Mutating a helical minibinder against a cyanobacterial PRC-barrel domain protein

How can a small helical protein grip a surface that mixes aromatic rings, prolines, exposed backbone and charged side chains? Nonpolar patches need covering, while any polar group that loses its water needs a new partner. That is the problem posed by this site on a PRC-barrel domain-containing protein from Cyanophyceae.

The target sequence is: MALYKLDEYYPNYQNDIFDGYDIKNFDVYAQDDKVGSVTNIMIDDDAHFRYFIVDTGFWVFGKKILLPVGMARIDYENKRVYVPVLTKQQVEDLPEFTEDLAIDNDYEERVRGVYRPYTTAPNIGFMYAADIYNYRQEPYFYALNDLNLRRYEDRFRAKRNHSRADLL

The starting 75-residue minibinder is: NPDAERQRELLAEMRRIVAEGSPALIAEFYALSDETRRVFEAATEESDDEADLQAYYDLGWENVLLRVELARQHQ

Every structure and binding change here comes from a computational model that judges predicted interfaces, and none is measured.

The binder's third helix lies along the site, flanked by its second. Each variant carries mutations in the binder and is compared with the parent, the best design so far. Its mutations carry forward only if it becomes the new parent.

Evaluate L70N: is the binder better, worse or equivalent? Much worse, by prediction. L70, in the third helix, has no steady contact with the target, yet with asparagine the model cannot place the binder reliably. The contacts do not explain this. Perhaps leucine supports the binder's own fold, which a polar residue that forms helices poorly would unsettle.

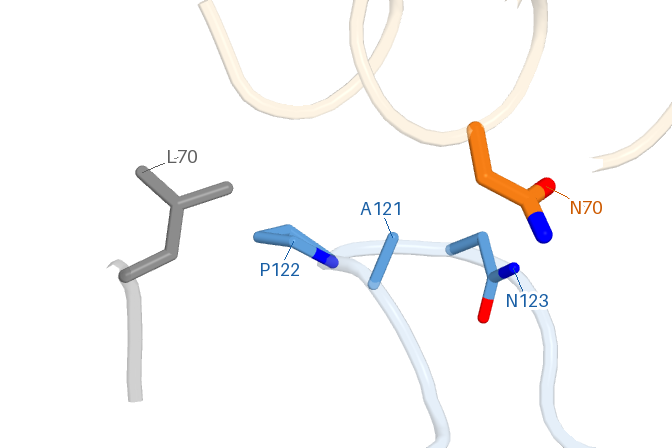
L70N laid onto the parent's pose near target A121, P122 and N123, with the old side chain gray, the new one orange and target residues blue. Only one of the repeated predictions is pictured each time, with dashes for its possible hydrogen bonds; only those that persist from model to model count as bonds in the text.

With W61T, is binding tightened or loosened? Tightened, in the model. The third-helix tryptophan covers target M71, A72, R73 and P84, whereas the small threonine hydrogen-bonds to the backbone of target N145. The pose shifts: binder R37 reaches target Y140 and N145, and binder R38 no longer sits near the like charge of target R136. This reseating may outweigh the lost ring and the lost salt bridge from binder D58 to target R73. W61T becomes the parent.

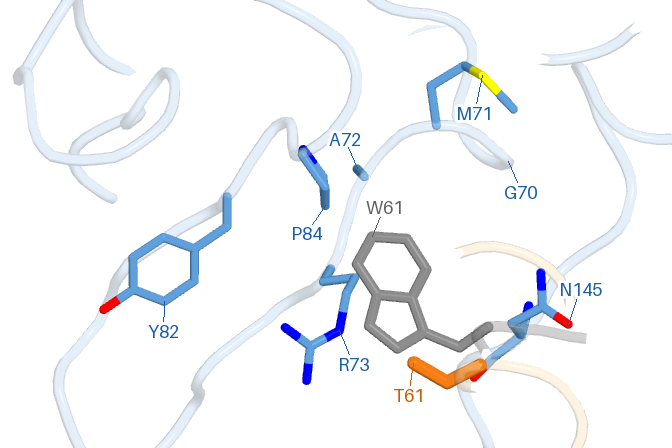
W61T among target M71, A72, R73, P84 and N145.

Does L70Q leave affinity intact? No, predicted affinity drops sharply. Again a leucine with no steady target contact gives way to an amide, and again no dependable complex emerges. Glutamine suits helices well, so the loss of nonpolar character is the likelier common cause.

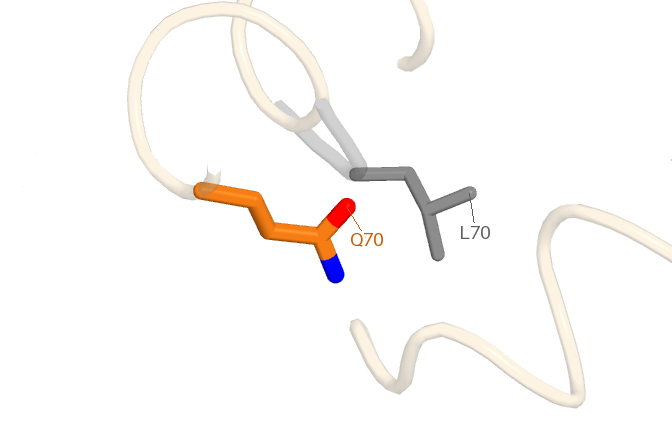
L70Q laid onto the parent's pose, with no target residue close enough to draw.

Does G60K leave binding unchanged? No, computed binding goes down. The third-helix glycine only grazes target N145, while lysine lies against it and forms a hydrogen bond. However, binder R37 loses its own bond to that residue, and binder R67 and R72 lose theirs to target Y140 and the P84 backbone. In this parent, the new contact seems to cost more than it brings.

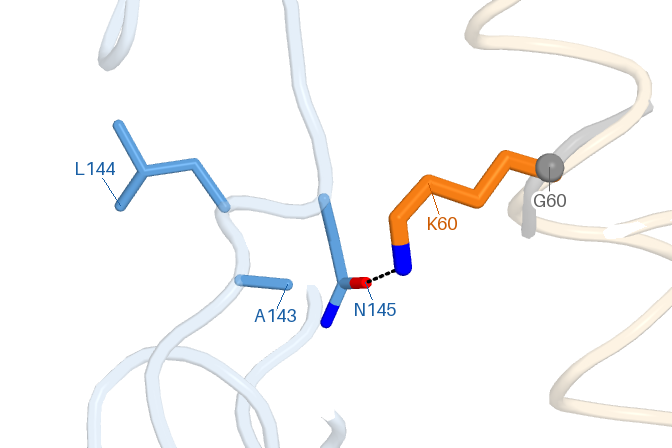
G60K beside target A143, L144 and N145.

Is E50A/R67H a better, worse or equivalent binder? A far worse one, as modelled, with no trustworthy pose. Near opposite ends of the third helix, E50 forms a salt bridge with target R151, and R67 hydrogen-bonds to target Y140 and the T119 backbone. Alanine has no charge and histidine lacks arginine's reach, so either could be responsible.

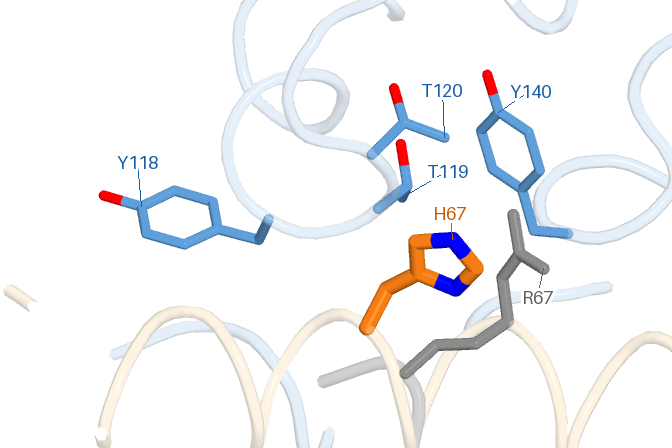
R67H near target Y118, T119, T120 and Y140.

Does R37L/E50D tighten or loosen binding? It is predicted to loosen it. In the second helix, leucine rests against target P139 and Y140 but cannot keep arginine's hydrogen bond to target N145, and binder T61 loses its bond there too. D50 preserves the salt bridge to target R151. That points toward position 37, although this pair cannot separate the two effects.

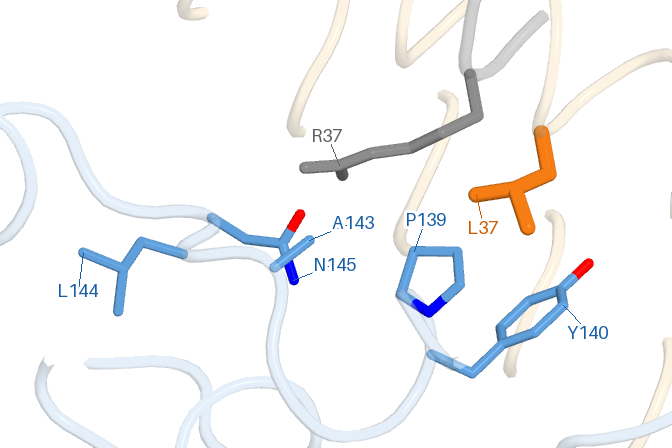
R37L beside target P139, Y140 and N145.

Does affinity survive Y30D/R37Y intact? No, it is expected to fall. Y30, in the second helix, covers target T120, A121 and P122, and the smaller aspartate misses the proline. Y37 meets target P139 and Y140 but makes no bond to N145. New contacts elsewhere, including a salt bridge from binder E45 to target R136, apparently fail to compensate.

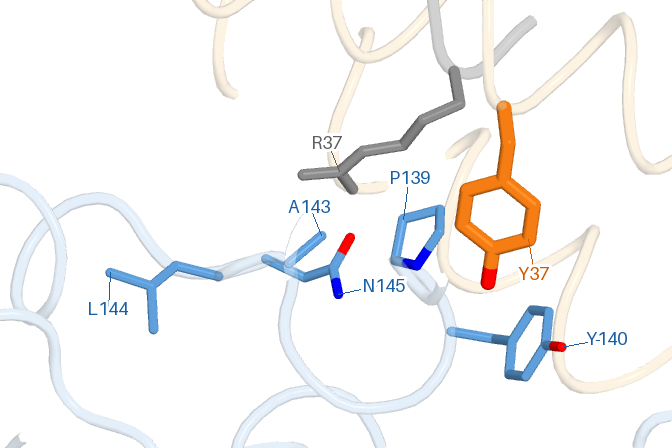
R37Y beside target P139, Y140 and N145.

Is binding unchanged by D34E? No, it weakens in the model. The second-helix aspartate hydrogen-bonds to target Y140, which glutamate merely brushes. Binder R37 and T61 also lose their bonds to target N145. The charge is the same, so the extra carbon probably spoils the local geometry.

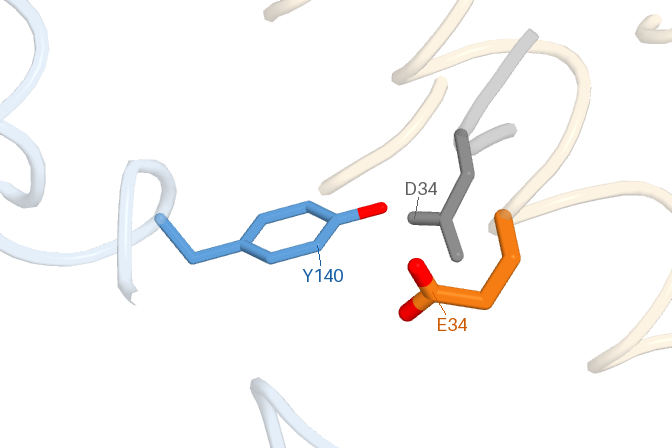
D34E next to target Y140.

Evaluate L53M/Q54N: better, worse or equivalent? Much worse, the model predicts. Early in the third helix, L53 sits against target L147, a contact methionine does not maintain. N54 moves onto L147, which Q54 only skims. A polar amide is plausibly a poor replacement for leucine against leucine, but neither mutation is tested alone.

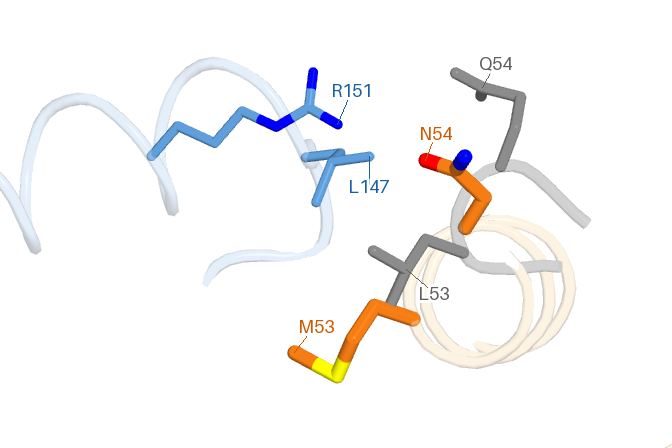
L53M/Q54N near target L147 and R151.

With A71L, does the grip tighten or loosen? It loosens greatly, by prediction. Both alanine and leucine, late in the third helix, touch target Y118. With leucine, though, binder R72 loses its bond to the target P84 backbone and binder Q75 its bond to Y118. The added bulk seems to push this end of the helix out of place.

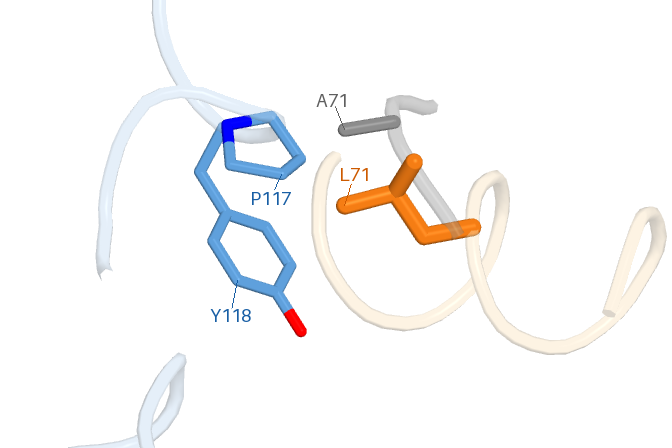
A71L against target P117 and Y118.

Does R37W leave affinity intact? No, computed affinity drops. Tryptophan keeps the contact with target Y140 but not the hydrogen bond to N145, and binder T61 switches its bond from that residue to target R73. Leucine and tyrosine also lose both N145 bonds, suggesting that this parent depends on arginine's long polar reach.

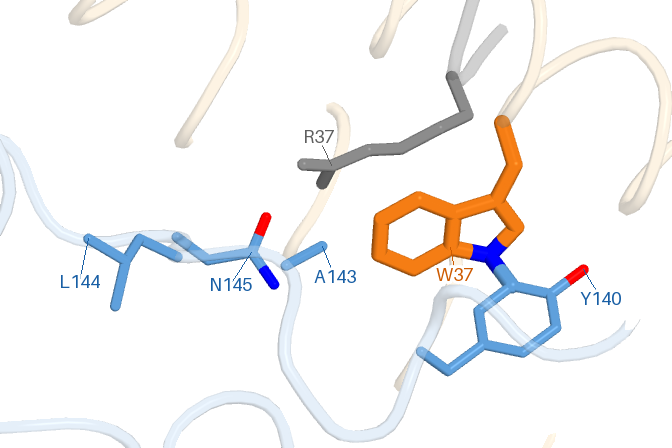
R37W near target Y140, A143, L144 and N145.

Does D34E/A71K leave binding unchanged? No, predicted binding falls steeply. E34 again gives up the bond to target Y140, and K71 spreads over target P117 and Y118. D34E alone is less damaging, so lysine appears to add its own cost, consistent with limited room at position 71.

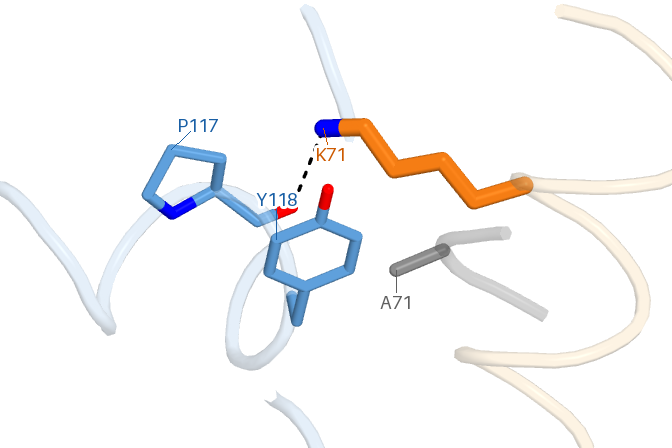
A71K against target P117 and Y118.

Does R67S make a better, worse or equivalent binder? A far worse one in the model, which finds no convincing placement. Serine is presumably too short to lie along target Y140 and bond to both it and the T119 backbone, as arginine does. This single mutation shows that losing R67 is costly by itself.

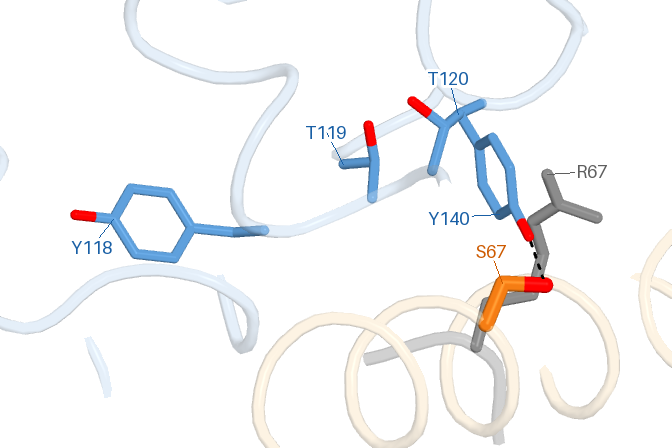
R67S near target Y118, T119, T120 and Y140.

With D34L/T61W, is binding tightened or loosened? Tightened, the calculation suggests. Leucine trades the hydrogen bond to target Y140 for nonpolar contact with P139. Tryptophan gives up threonine's backbone bond but covers target M71, A72, R73, P84 and N145, and the salt bridge from binder D58 to target R73 returns. This variant becomes the parent. It differs from the starting design only by D34L, so leucine evidently helps when W61 is present.

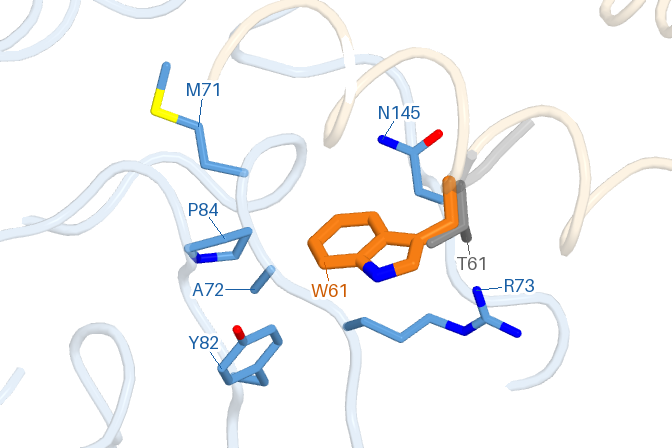
T61W among target M71, A72, R73, P84 and N145.

Does E50S/D58Q leave affinity intact? No, predicted affinity plunges, and the pose becomes uncertain. These third-helix carboxylates pair with target R151 and R73, respectively, and neutral replacements cannot form salt bridges. Charge pairing probably helps position the helix, though the share of each pair is unknown.

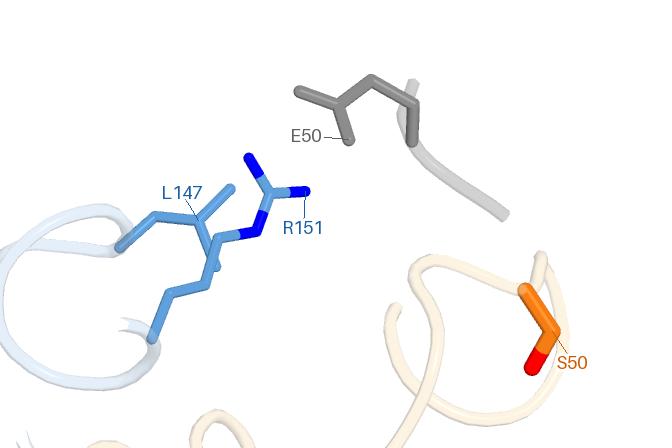
E50S laid onto the parent's pose near target L147 and R151.

Is binding unchanged with Y30D/R67Q? No, modelled binding goes far down, with no reliable complex. In the parent, Y30 and R67 hydrogen-bond to the backbone of target T120 and T119, respectively, and R67 also lies along target Y140. Both replacements are shorter, so this stretch of the target may lose both its holds at once.

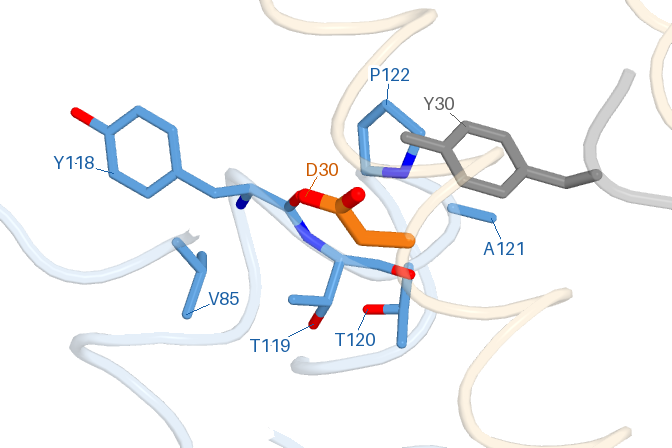
Y30D laid onto the parent's pose near target T119, T120, A121 and P122.

Evaluate E41M: better, worse or equivalent? Much worse, as computed, and the binder's position is left unresolved. The second-helix glutamate hydrogen-bonds to target Y135, a role methionine is poorly suited to fill. That one bond hardly explains so large an effect.

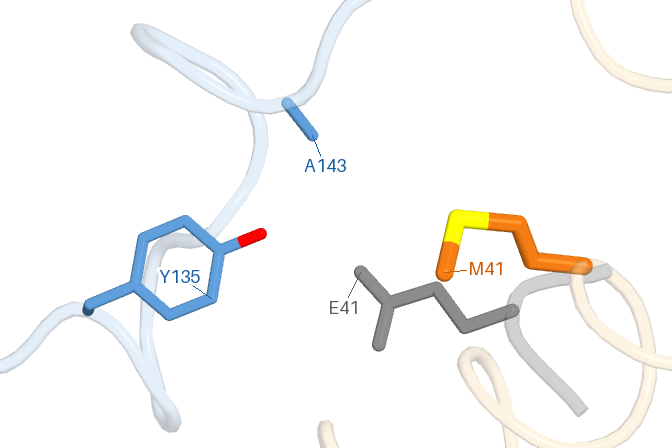
E41M laid onto the parent's pose near target Y135 and A143.

With G60K in the present parent, is binding tightened or loosened? Tightened, by prediction. Where glycine hardly reaches target N145, lysine bonds to it and to the A143 backbone, and lies along A143 and L144. Binder R37 withdraws from these residues, so lysine seems to take over its role. The earlier G60K variant, with D34 and T61, engages only N145 and fares worse than its parent, so the value of lysine appears to depend on its surroundings. This variant becomes the parent.

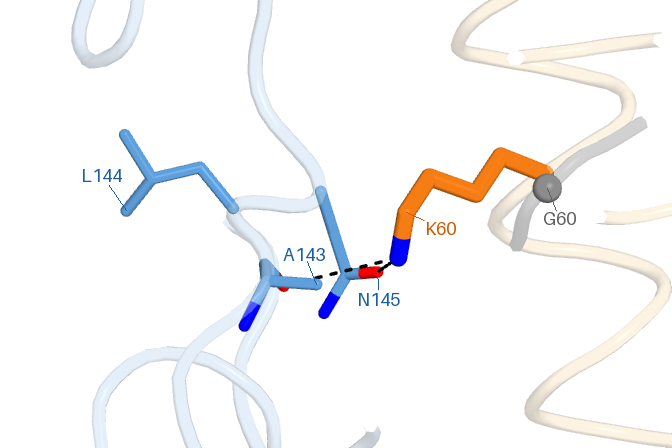
G60K beside target A143, L144 and N145.

The best design overall is the starting sequence with D34L/G60K. It is predicted to bind far better than the start, and its interface is modelled with confidence.

Its sequence is: NPDAERQRELLAEMRRIVAEGSPALIAEFYALSLETRRVFEAATEESDDEADLQAYYDLKWENVLLRVELARQHQ

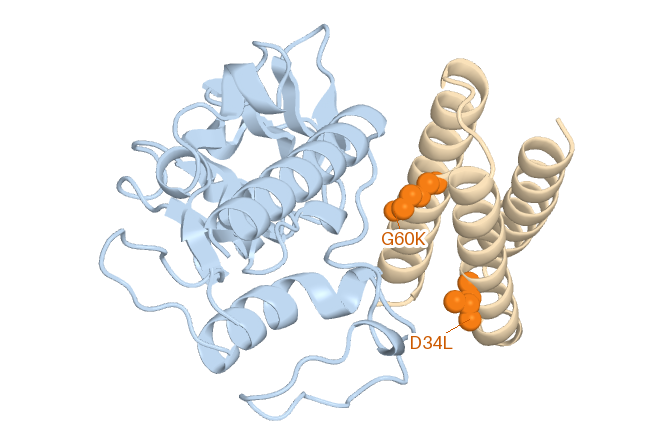
The whole final complex, with the target pale blue, the binder pale orange and the side chains that differ from the start as orange spheres.

What, then, does this target want from a binder? The predictions favor a third helix with acids at 50 and 58 facing target R151 and R73, and leucine at 53 against target L147. Binder Y57 spans target N145 to L147 and bonds to R150, while binder L65, V68 and R72 meet target P84 and V85, although these four positions are never mutated. Tryptophan at 61, over target M71 to R73 and P84, does best with leucine at 34, even though that leucine has no steady contact in the final model. In that setting, lysine at 60 is favored for target A143 to N145.

The predictions also favor a long arginine at 67 beside target Y140, a small alanine at 71 against target Y118 and, less directly, tyrosine at 30 over target T120 to P122. They disfavor amides at 70, methionine at 41, bulk at 71, shorter side chains at 67 and neutralizing both third-helix salt bridges. With T61 present, they also disfavor glutamate at 34 and replacing R37 with a nonpolar or aromatic residue. An added contact seems worth judging by what it displaces.